# Substitutions in a nanobody designed against a YfiR family protein

The target is a YfiR family protein from Betaproteobacteria.

Target sequence: MKRMLWLLLVGCLATSLRAGTDEHSLKVAYLYNFIQFTQWPTMPADQAFQLCVLGSTPLDTALDGLEGKQVLNGMRIKVRHILPKDVDTCHALYVDDSQRKLAEQVLTRLSNAPVLTVTDADGLADRGAMIEIRKRDLKLGFEVNLAQAKRAKLNFSSRMLKLALFVSE

Starting nanobody, numbered sequentially rather than by an antibody scheme: EVQLVESGGGLVQPGGSLRLSCAASDYKFRFMNVGWYRQAPGKGREFVAAIIIGFGTEYADSVKGRFTISRDNSKNTVYLQMNSLRAEDTAVYYCAAYDFTKPSEDYWGQGTQVTVSS

A model of the two together, with the target as the first chain:
């Protein structure tokens, strides 16, 4: 009886704190995998992969965990927290919902640039983001703006497109 | 640090089945890409199967239709169900995991031996 009561109390307290960090871990895993399933038109062999984050976000600790990880035939990720003026220097840009106010400015600036834009902000795929992470029934999915990816000359694997909840164009 | 422990290997006749388990020490295992690899004597390590977060499962051509990878998050464990085993499946099987939230290297288990022989 004491062992069961102790386990139940611990389980209840941990569940609430884990929900937020579980979501962050899952988003970062999706972001890493989106990079792996994307092809850029030109990629310098001796350059680090520039993963940019617009401003400061609740995901920053989890995103910083990607620093130095290998992608795309051995390139190493460099995580950069940047201002809107620097987004053209990125290979990928993460736009968190907390930065929604700046998002349209940034997405307009990047309209033809070969920068993979990934967001969890609702509705930004319609505003030029290429991938929008969505929450569906306590798990994550994603939507793809394929028209925007084509304008930027980014190619997504057929496997990514098959798994998307929705592909526009 | 994540520790991976494989189990379920053994000696089996051709056409038989085994289920390998990869148990992890860290709850965050459920947010990692997890794969099975194998190495036969005198050969390099080869990919067998993987669970890719958000992208489902992937299999080597040599095992498609015979092997099934699955995950049970309540047990912090990934399984490899191996059916219709053949002599060429004889190898040490390794579990590997990739943690996206830390700048640490990939995690590998110590391996479990699978021997298919009459």
């Amino acid at each position: 009886m004491k062992r069961m009561l102790w386990l139940l109390l611990v389980g209840c307290l941990a569940t609430s704190l884990r929900a937020g960090t579980d979501e962050h871990s899952l988003k970062v895993a999706y972001l890493y995998n989106f990079i792996q399933f994307t092809q850029w038109p030109t990629m310098p062999a001796d350059q680090a992969f520039q993963l940019c984050v617009l401003g400061s976000t609740p995901l920053d600790t989890a995103l910083d965990g990607l620093e130095g990880k290998q992608v795309l035939n051995g390139m190493r990720i460099k995580v950069r927290h940047i201002l809107p003026k620097d987004v053209d220097t990125c290979h990928a840009l993460y736009v968190d919902d907390s930065q929604r106010k700046l998002a349209e400015q940034v997405l307009t600036r990047l309209s033809n640039a070969p920068v993979l834009t990934v967001t969890d902000a609702d509705g930004l795929a319609d505003r030029g983001a290429m991938i929008e992470i969505r929450k569906r029934d306590l798990k994550l999915g994603f939507e793809v703006n394929l028209a925007q990816a084509k304008r930027a000359k980014l190619n997504f694997s057929s496997r990514m497109l098959k798994l998307a909840l929705f592909v526009s164009e | 640090e994540v520790q991976l422990v494989e189990s379920g290997g053994g000696l089996v006749q051709p056409g038989g089945s085994l289920r390998l388990s990869c148990a992890a020490s860290d709850y965050k295992f459920r947010f990692m890409n997890v794969g099975w690899y194998r190495q036969a004597p005198g050969k390099g390590r080869e990919f067998v199967a993987a669970i890719i977060i958000g992208f489902g499962t992937e299999y080597a051509d040599s095992v498609k239709g015979r092997f099934t990878i699955s995950r049970d998050n309540s047990k912090n464990t990934v399984y490899l169900q191996m059916n219709s085993l053949r002599a060429e499946d004889t190898a040490v099987y390794y579990c590997a995991a990739y943690d996206f939230t830390k700048p640490s290297e990939d995690y590998w288990g110590q391996g479990t031996q699978v021997t298919v022989s009459s």

All structures and effects on binding described here are computed predictions, not measurements.

## R30S + G54D + F55I

The calculation strongly disfavors R30S + G54D + F55I. In the starting binder, Arg30 has no lasting target contact, Gly54 grazes the target's Tyr30 and Leu163, and Phe55 lies against its Asn33, Phe34, Phe37, Met160 and Leu163. The variant cannot be placed reliably on the target, and no single substitution can be blamed.

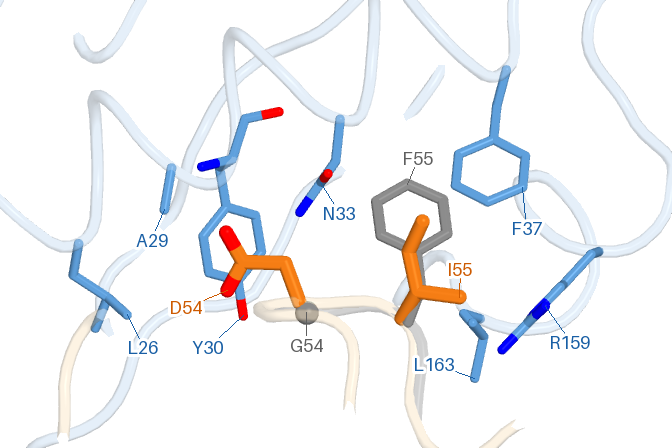
F55I and G54D overlaid on the earlier pose near target Tyr30, Phe37 and Leu163, with old side chains gray, new ones orange and target residues blue. Here and below, any dashes link polar atoms that lie close in one sampled model; the discussion ignores those that don't recur across predictions.

## G56E + Y98N + T101E

G56E + Y98N + T101E is disfavored. The binder's Gly56 originally brushes target Arg159, Tyr98 rests against Tyr32 and Lys69, and Thr101 meets Ser25. The variant removes an aromatic ring and adds two negative charges, but its uncertain pose leaves their separate effects unknown.

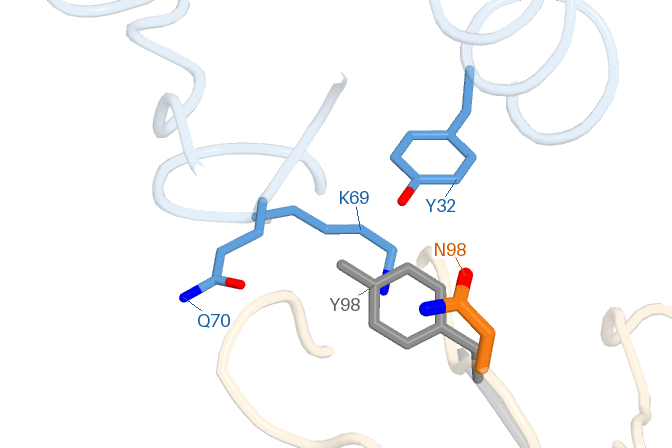
Y98N beside target Tyr32, Lys69 and Gln70.

## Y27W + F55E + G56E

Y27W + F55E + G56E is strongly disfavored and yields no dependable pose. Tryptophan lacks the hydroxyl of the binder's Tyr27, a residue that hydrogen-bonds to target Asp22. Glutamate at 55 would bring a charge among the target's Phe34, Phe37 and Met160, plausibly a greater cost than nearby Arg159 can offset.

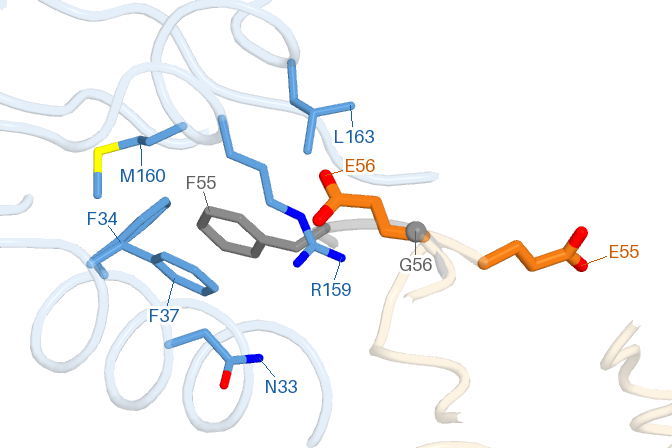
F55E and G56E overlaid on the earlier pose near target Phe37, Arg159 and Met160.

## R30S

On its own, R30S is strongly disfavored by the calculation, and the binder's placement becomes uncertain. The contacts do not explain this, since its Arg30 makes no steady contact with the target. The arginine may support the CDR1 loop or contribute through its charge. This substitution could by itself account for the first variant's result.

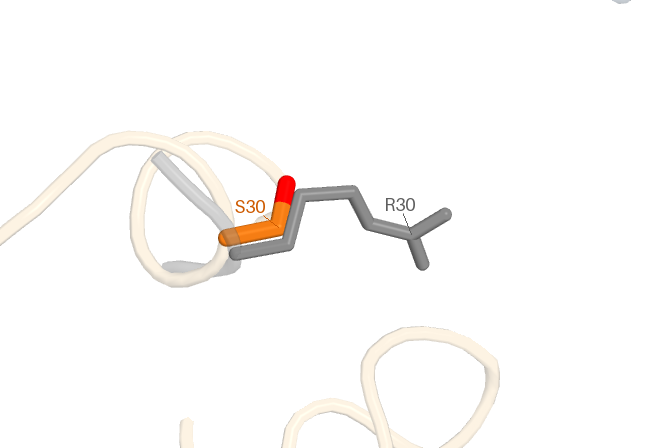
R30S overlaid on the earlier pose, with no target residue close enough to draw.

## Y27W + F55E + T101S

The calculation also strongly disfavors Y27W + F55E + T101S. Serine removes a methyl group from the binder's Thr101, next to target Ser25, and no reliable pose emerges. Two strongly disfavored variants now share Y27W and F55E, which casts suspicion on the pair without separating them.

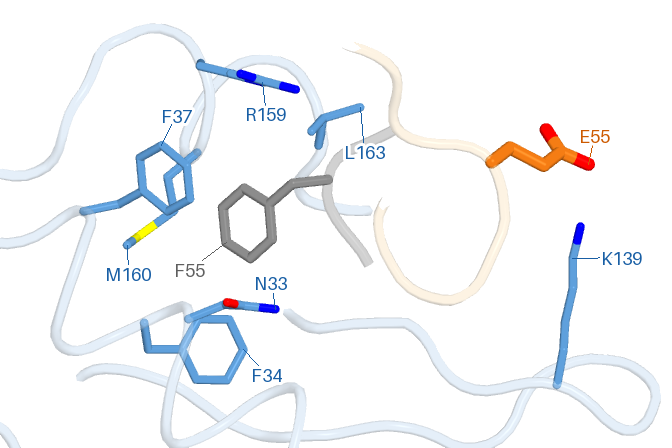
F55E overlaid on the earlier pose among target Phe34, Phe37, Met160 and Leu163.

## F31L + N33M + Y98E

F31L + N33M + Y98E is strongly disfavored relative to the start. The binder's Phe31 covers target Asp22, Ser25 and Leu26, and its Asn33 hydrogen-bonds to the target's own Asn33. Leucine offers less surface and methionine cannot reproduce an amide's bonding, but with the pose unresolved, neither these losses nor Y98E can be judged individually.

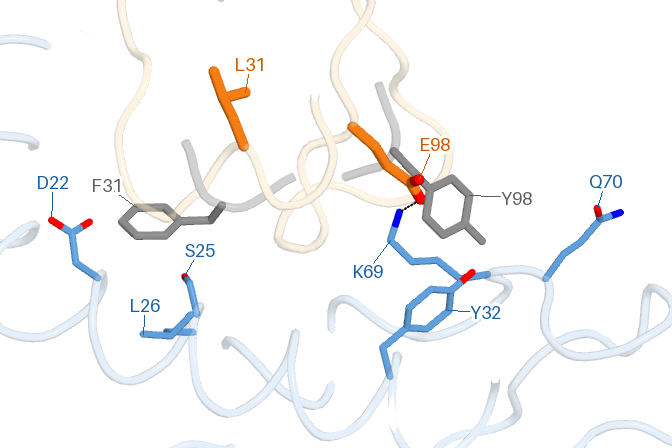
F31L and Y98E with target Asp22, Ser25, Leu26, Tyr32 and Lys69.

## G54D

Introduced alone into the starting design, G54D is disfavored. The binder's Gly54 sits at the edge of contact with target Tyr30 and Leu163, and the aspartate variant has no trustworthy pose. With the loop as it is in this design, a charged side chain may be hard to accommodate.

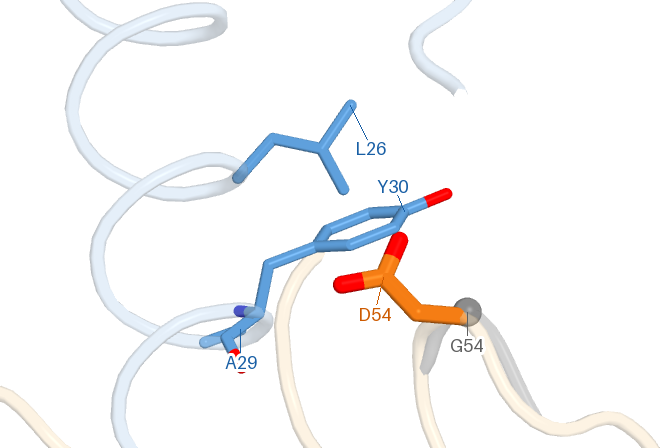
G54D overlaid on the earlier pose near target Leu26, Ala29 and Tyr30.

## G54V

The calculation strongly disfavors G54V, again without settling on a pose. Valine might seem suited to the target's Tyr30 and Leu163, yet it fares worse than aspartate. Its branching close to the backbone may crowd the site or restrict the CDR2 turn.

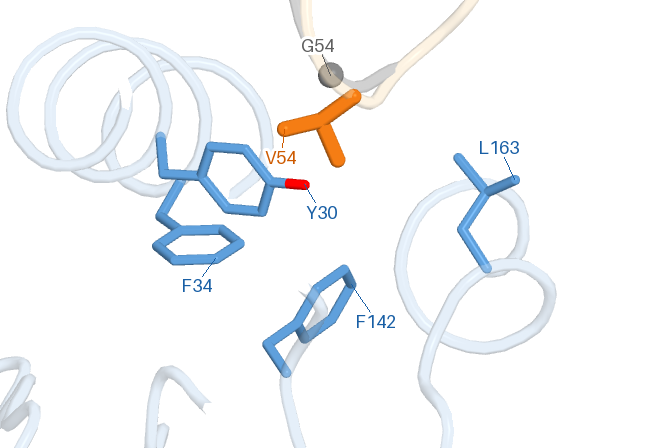
G54V near target Tyr30, Phe34, Phe142 and Leu163.

## Y27M + I52P + G54D

Y27M + I52P + G54D is disfavored, so the start remains the running best. Methionine gives up the ring that the binder's Tyr27 sets against target Arg18 and Asp22, while proline constrains the backbone where Ile52 meets target Asn33 and Phe37. The pose is uncertain, and G54D alone already has a comparable cost.

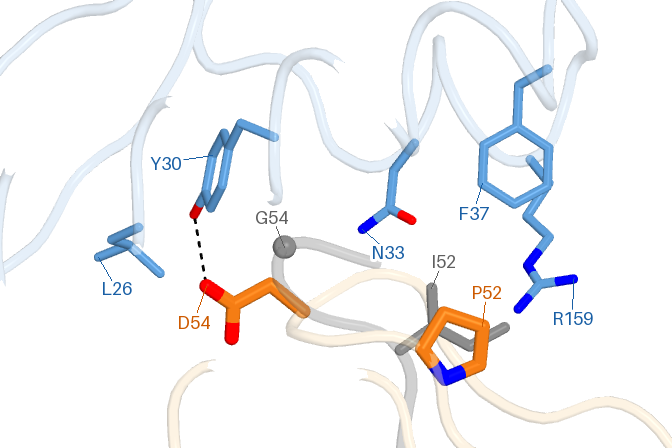
G54D and I52P near target Tyr30, Asn33 and Phe37.

## Y98E + F100A + P103A

The calculation strongly favors Y98E + F100A + P103A, which becomes the running best. Where the binder's Tyr98 simply lay against target Tyr32 and Lys69, Glu98 hydrogen-bonds to the first and forms a salt bridge with the second. Ala100 keeps the phenylalanine's contacts with target Ala29 and Tyr32 but loses Leu66. Ala103, which unlike proline has a backbone NH, forms a backbone hydrogen bond with target Gly65 and touches Lys69.

Elsewhere, the binder's Thr101 gains target Val28 and Ala29, and its Tyr27 bonds to Arg18. A less bulky CDR3 probably sits closer to the target helix, although the credit belongs to the three substitutions together.

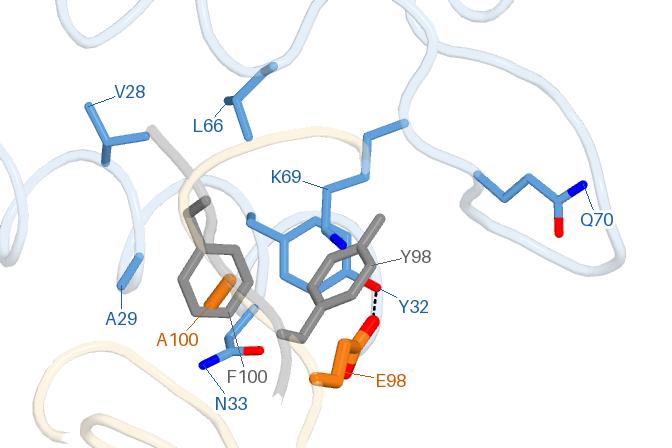
F100A and Y98E with target Ala29, Tyr32, Leu66 and Lys69.

## Y27E + I52M + F55Y

Against the new running best, Y27E + I52M + F55Y is strongly disfavored. The binder's Glu27 forms a salt bridge with target Arg18, and its Arg30 forms one with Asp22, but the tyrosine's packing is gone. Met52 only skims target Asn33 and Phe37, and Tyr55 retains just a faint contact with Leu163. The new charge pairs apparently cannot compensate for so much lost packing.

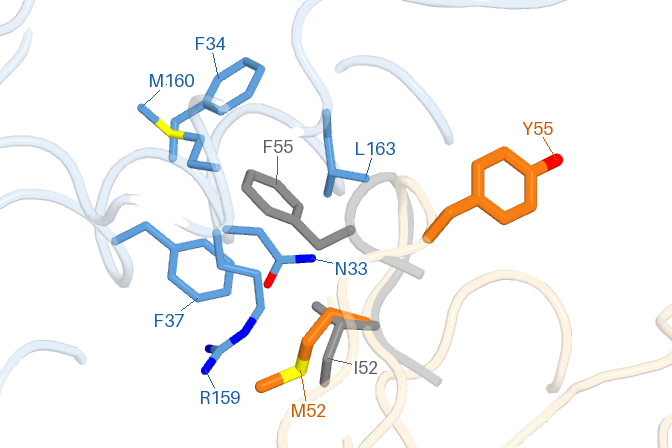
F55Y and I52M near target Asn33, Phe37 and Leu163.

## F55I

F55I alone is favored by the calculation and is carried forward. The binder's Ile55 keeps target Asn33, Phe37 and Met160, while giving up Phe34, Leu163 and the backbone hydrogen bond to Arg159. Its Phe31 gains contact with target Leu26. The shorter contact list does not explain the gain, though a compact hydrophobic side chain may fit this patch more comfortably.

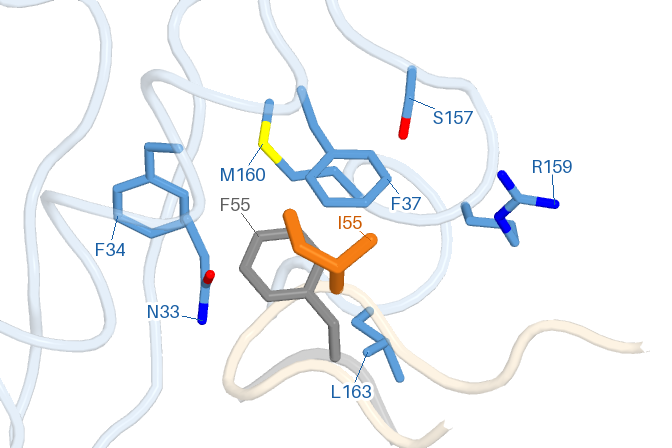
F55I among target Asn33, Phe37, Met160 and Leu163.

## G56L

G56L is strongly disfavored. The binder's Gly56 hardly reaches target Leu163, whereas leucine presses against Phe37, Arg159 and Leu163. The pose moves, however, and the binder's Ile53 and Ile55 lose their backbone hydrogen bond and packing, respectively, with target Asn33. The added bulk appears to displace the loop.

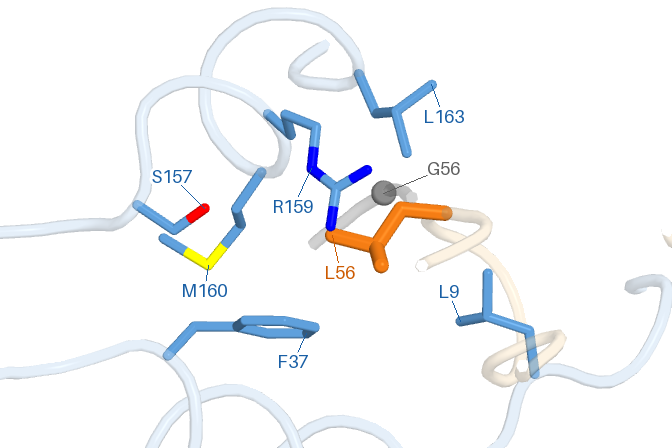
G56L against target Phe37, Arg159 and Leu163.

## K28T + G54D + D99S

The calculation favors K28T + G54D + D99S, making it the running best. Binder position 28 still has no steady target contact, and Ser99 preserves the backbone hydrogen bond to target Lys69. Asp54 now hydrogen-bonds to and rests against target Tyr30. The binder's Ile55 trades target Asn33 and Phe37 for Tyr30 and Leu163, and Ile53 loses its bond to Asn33.

G54D was disfavored in the starting design, so its effect may depend on context, perhaps on the smaller neighbor at 55. The accompanying substitutions could also supply the gain.

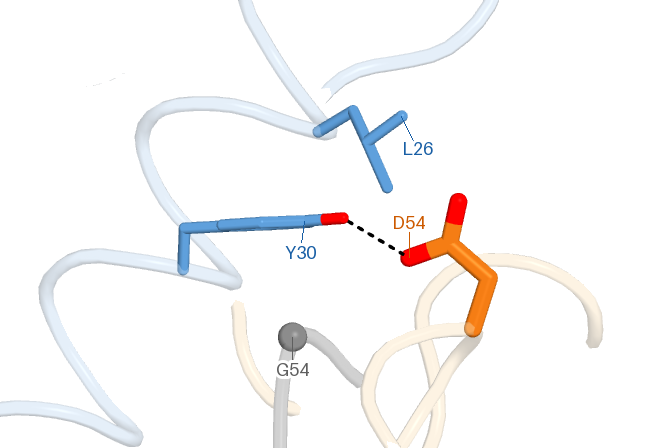
G54D beside target Leu26 and Tyr30, with the old binder overlaid on the new pose.

## I52L

The calculation is essentially indifferent to I52L, which is not retained. The binder's Leu52 keeps target Phe37 but loses Asn33, which Ile55 picks up. The two aliphatic residues seem to redistribute much the same packing.

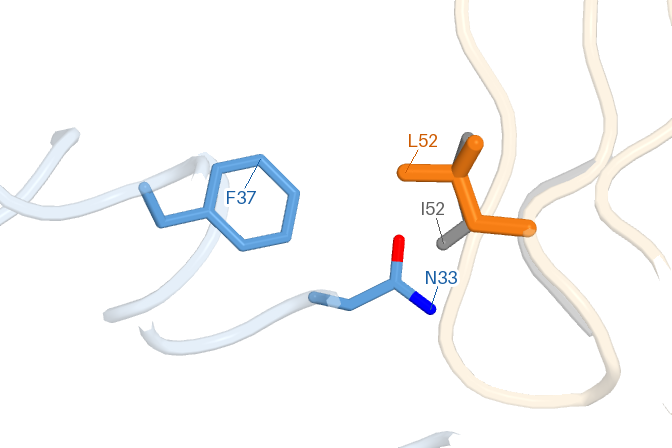
I52L beside target Asn33 and Phe37.

## I55T + T101N + K102Q

I55T + T101N + K102Q is strongly disfavored and has no reliable pose. The binder's Ile55 had rested on target Tyr30 and Leu163, Thr101 on Ser25, Val28 and Ala29, and Lys102 had made a backbone hydrogen bond to Lys69. Greater polarity at two largely nonpolar contacts is a plausible cause, though the lost charge may also matter.

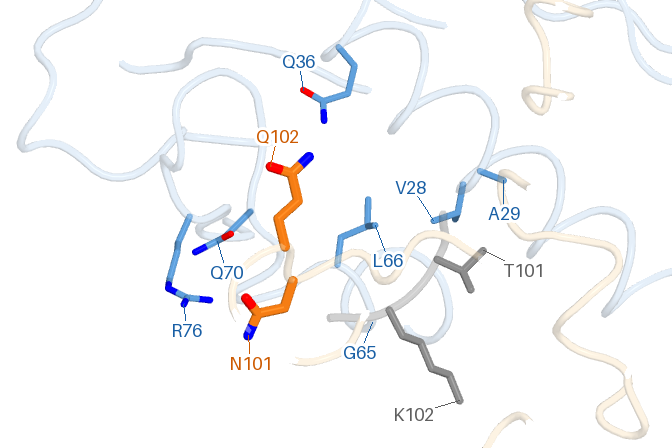
T101N and K102Q overlaid on the earlier pose near target Val28, Ala29 and Gly65.

## The final design and what the target asks of a binder

The best design overall carries K28T + G54D + F55I + Y98E + D99S + F100A + P103A. The calculation strongly favors it over the start and predicts its interface with confidence.

Final sequence: EVQLVESGGGLVQPGGSLRLSCAASDYTFRFMNVGWYRQAPGKGREFVAAIIIDIGTEYADSVKGRFTISRDNSKNTVYLQMNSLRAEDTAVYYCAAESATKASEDYWGQGTQVTVSS

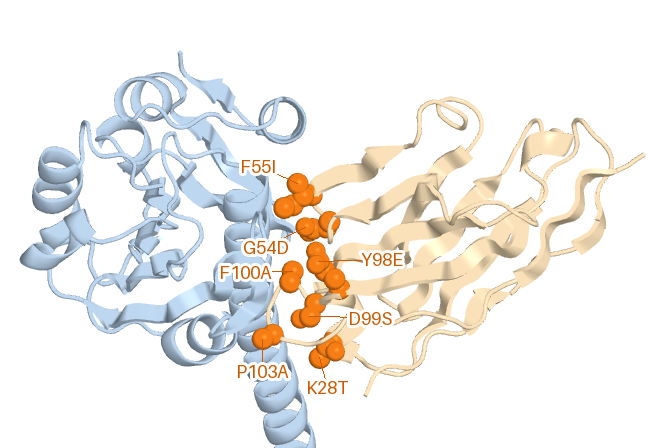
The final complex, with the target pale blue, the binder pale orange and side chains that differ from the start as orange spheres.

In CDR1, the predictions favor keeping the binder's Tyr27 against target Arg18 and Asp22, its Phe31 over Ser25 and Leu26, and its Asn33 bonded to target Asn33, although none was changed in isolation. Binder Arg30 is worth keeping despite its lack of contacts.

In CDR2, they favor aliphatic side chains: isoleucine or leucine at 52 against target Phe37, Ile53 against Ala29 and Tyr30, and isoleucine at 55 near Tyr30 and Leu163. The binder's Asp54 can bond to target Tyr30 in the final context, and its unvaried Glu58 pairs with Arg159.

In CDR3, they favor the combination of Glu98, bonded to target Tyr32, with alanines at 100 and 103. The binder's Thr101 lies against target Val28 and Ala29, while the backbone at 99 and 102 holds Lys69.

The predictions argue against serine at binder position 30, valine at 54 and leucine at 56. Every variant with glutamate, tyrosine or threonine at 55 is also disfavored, though each carries other substitutions. Overall, close fit appears to count for more on this target than side-chain size or additional salt bridges.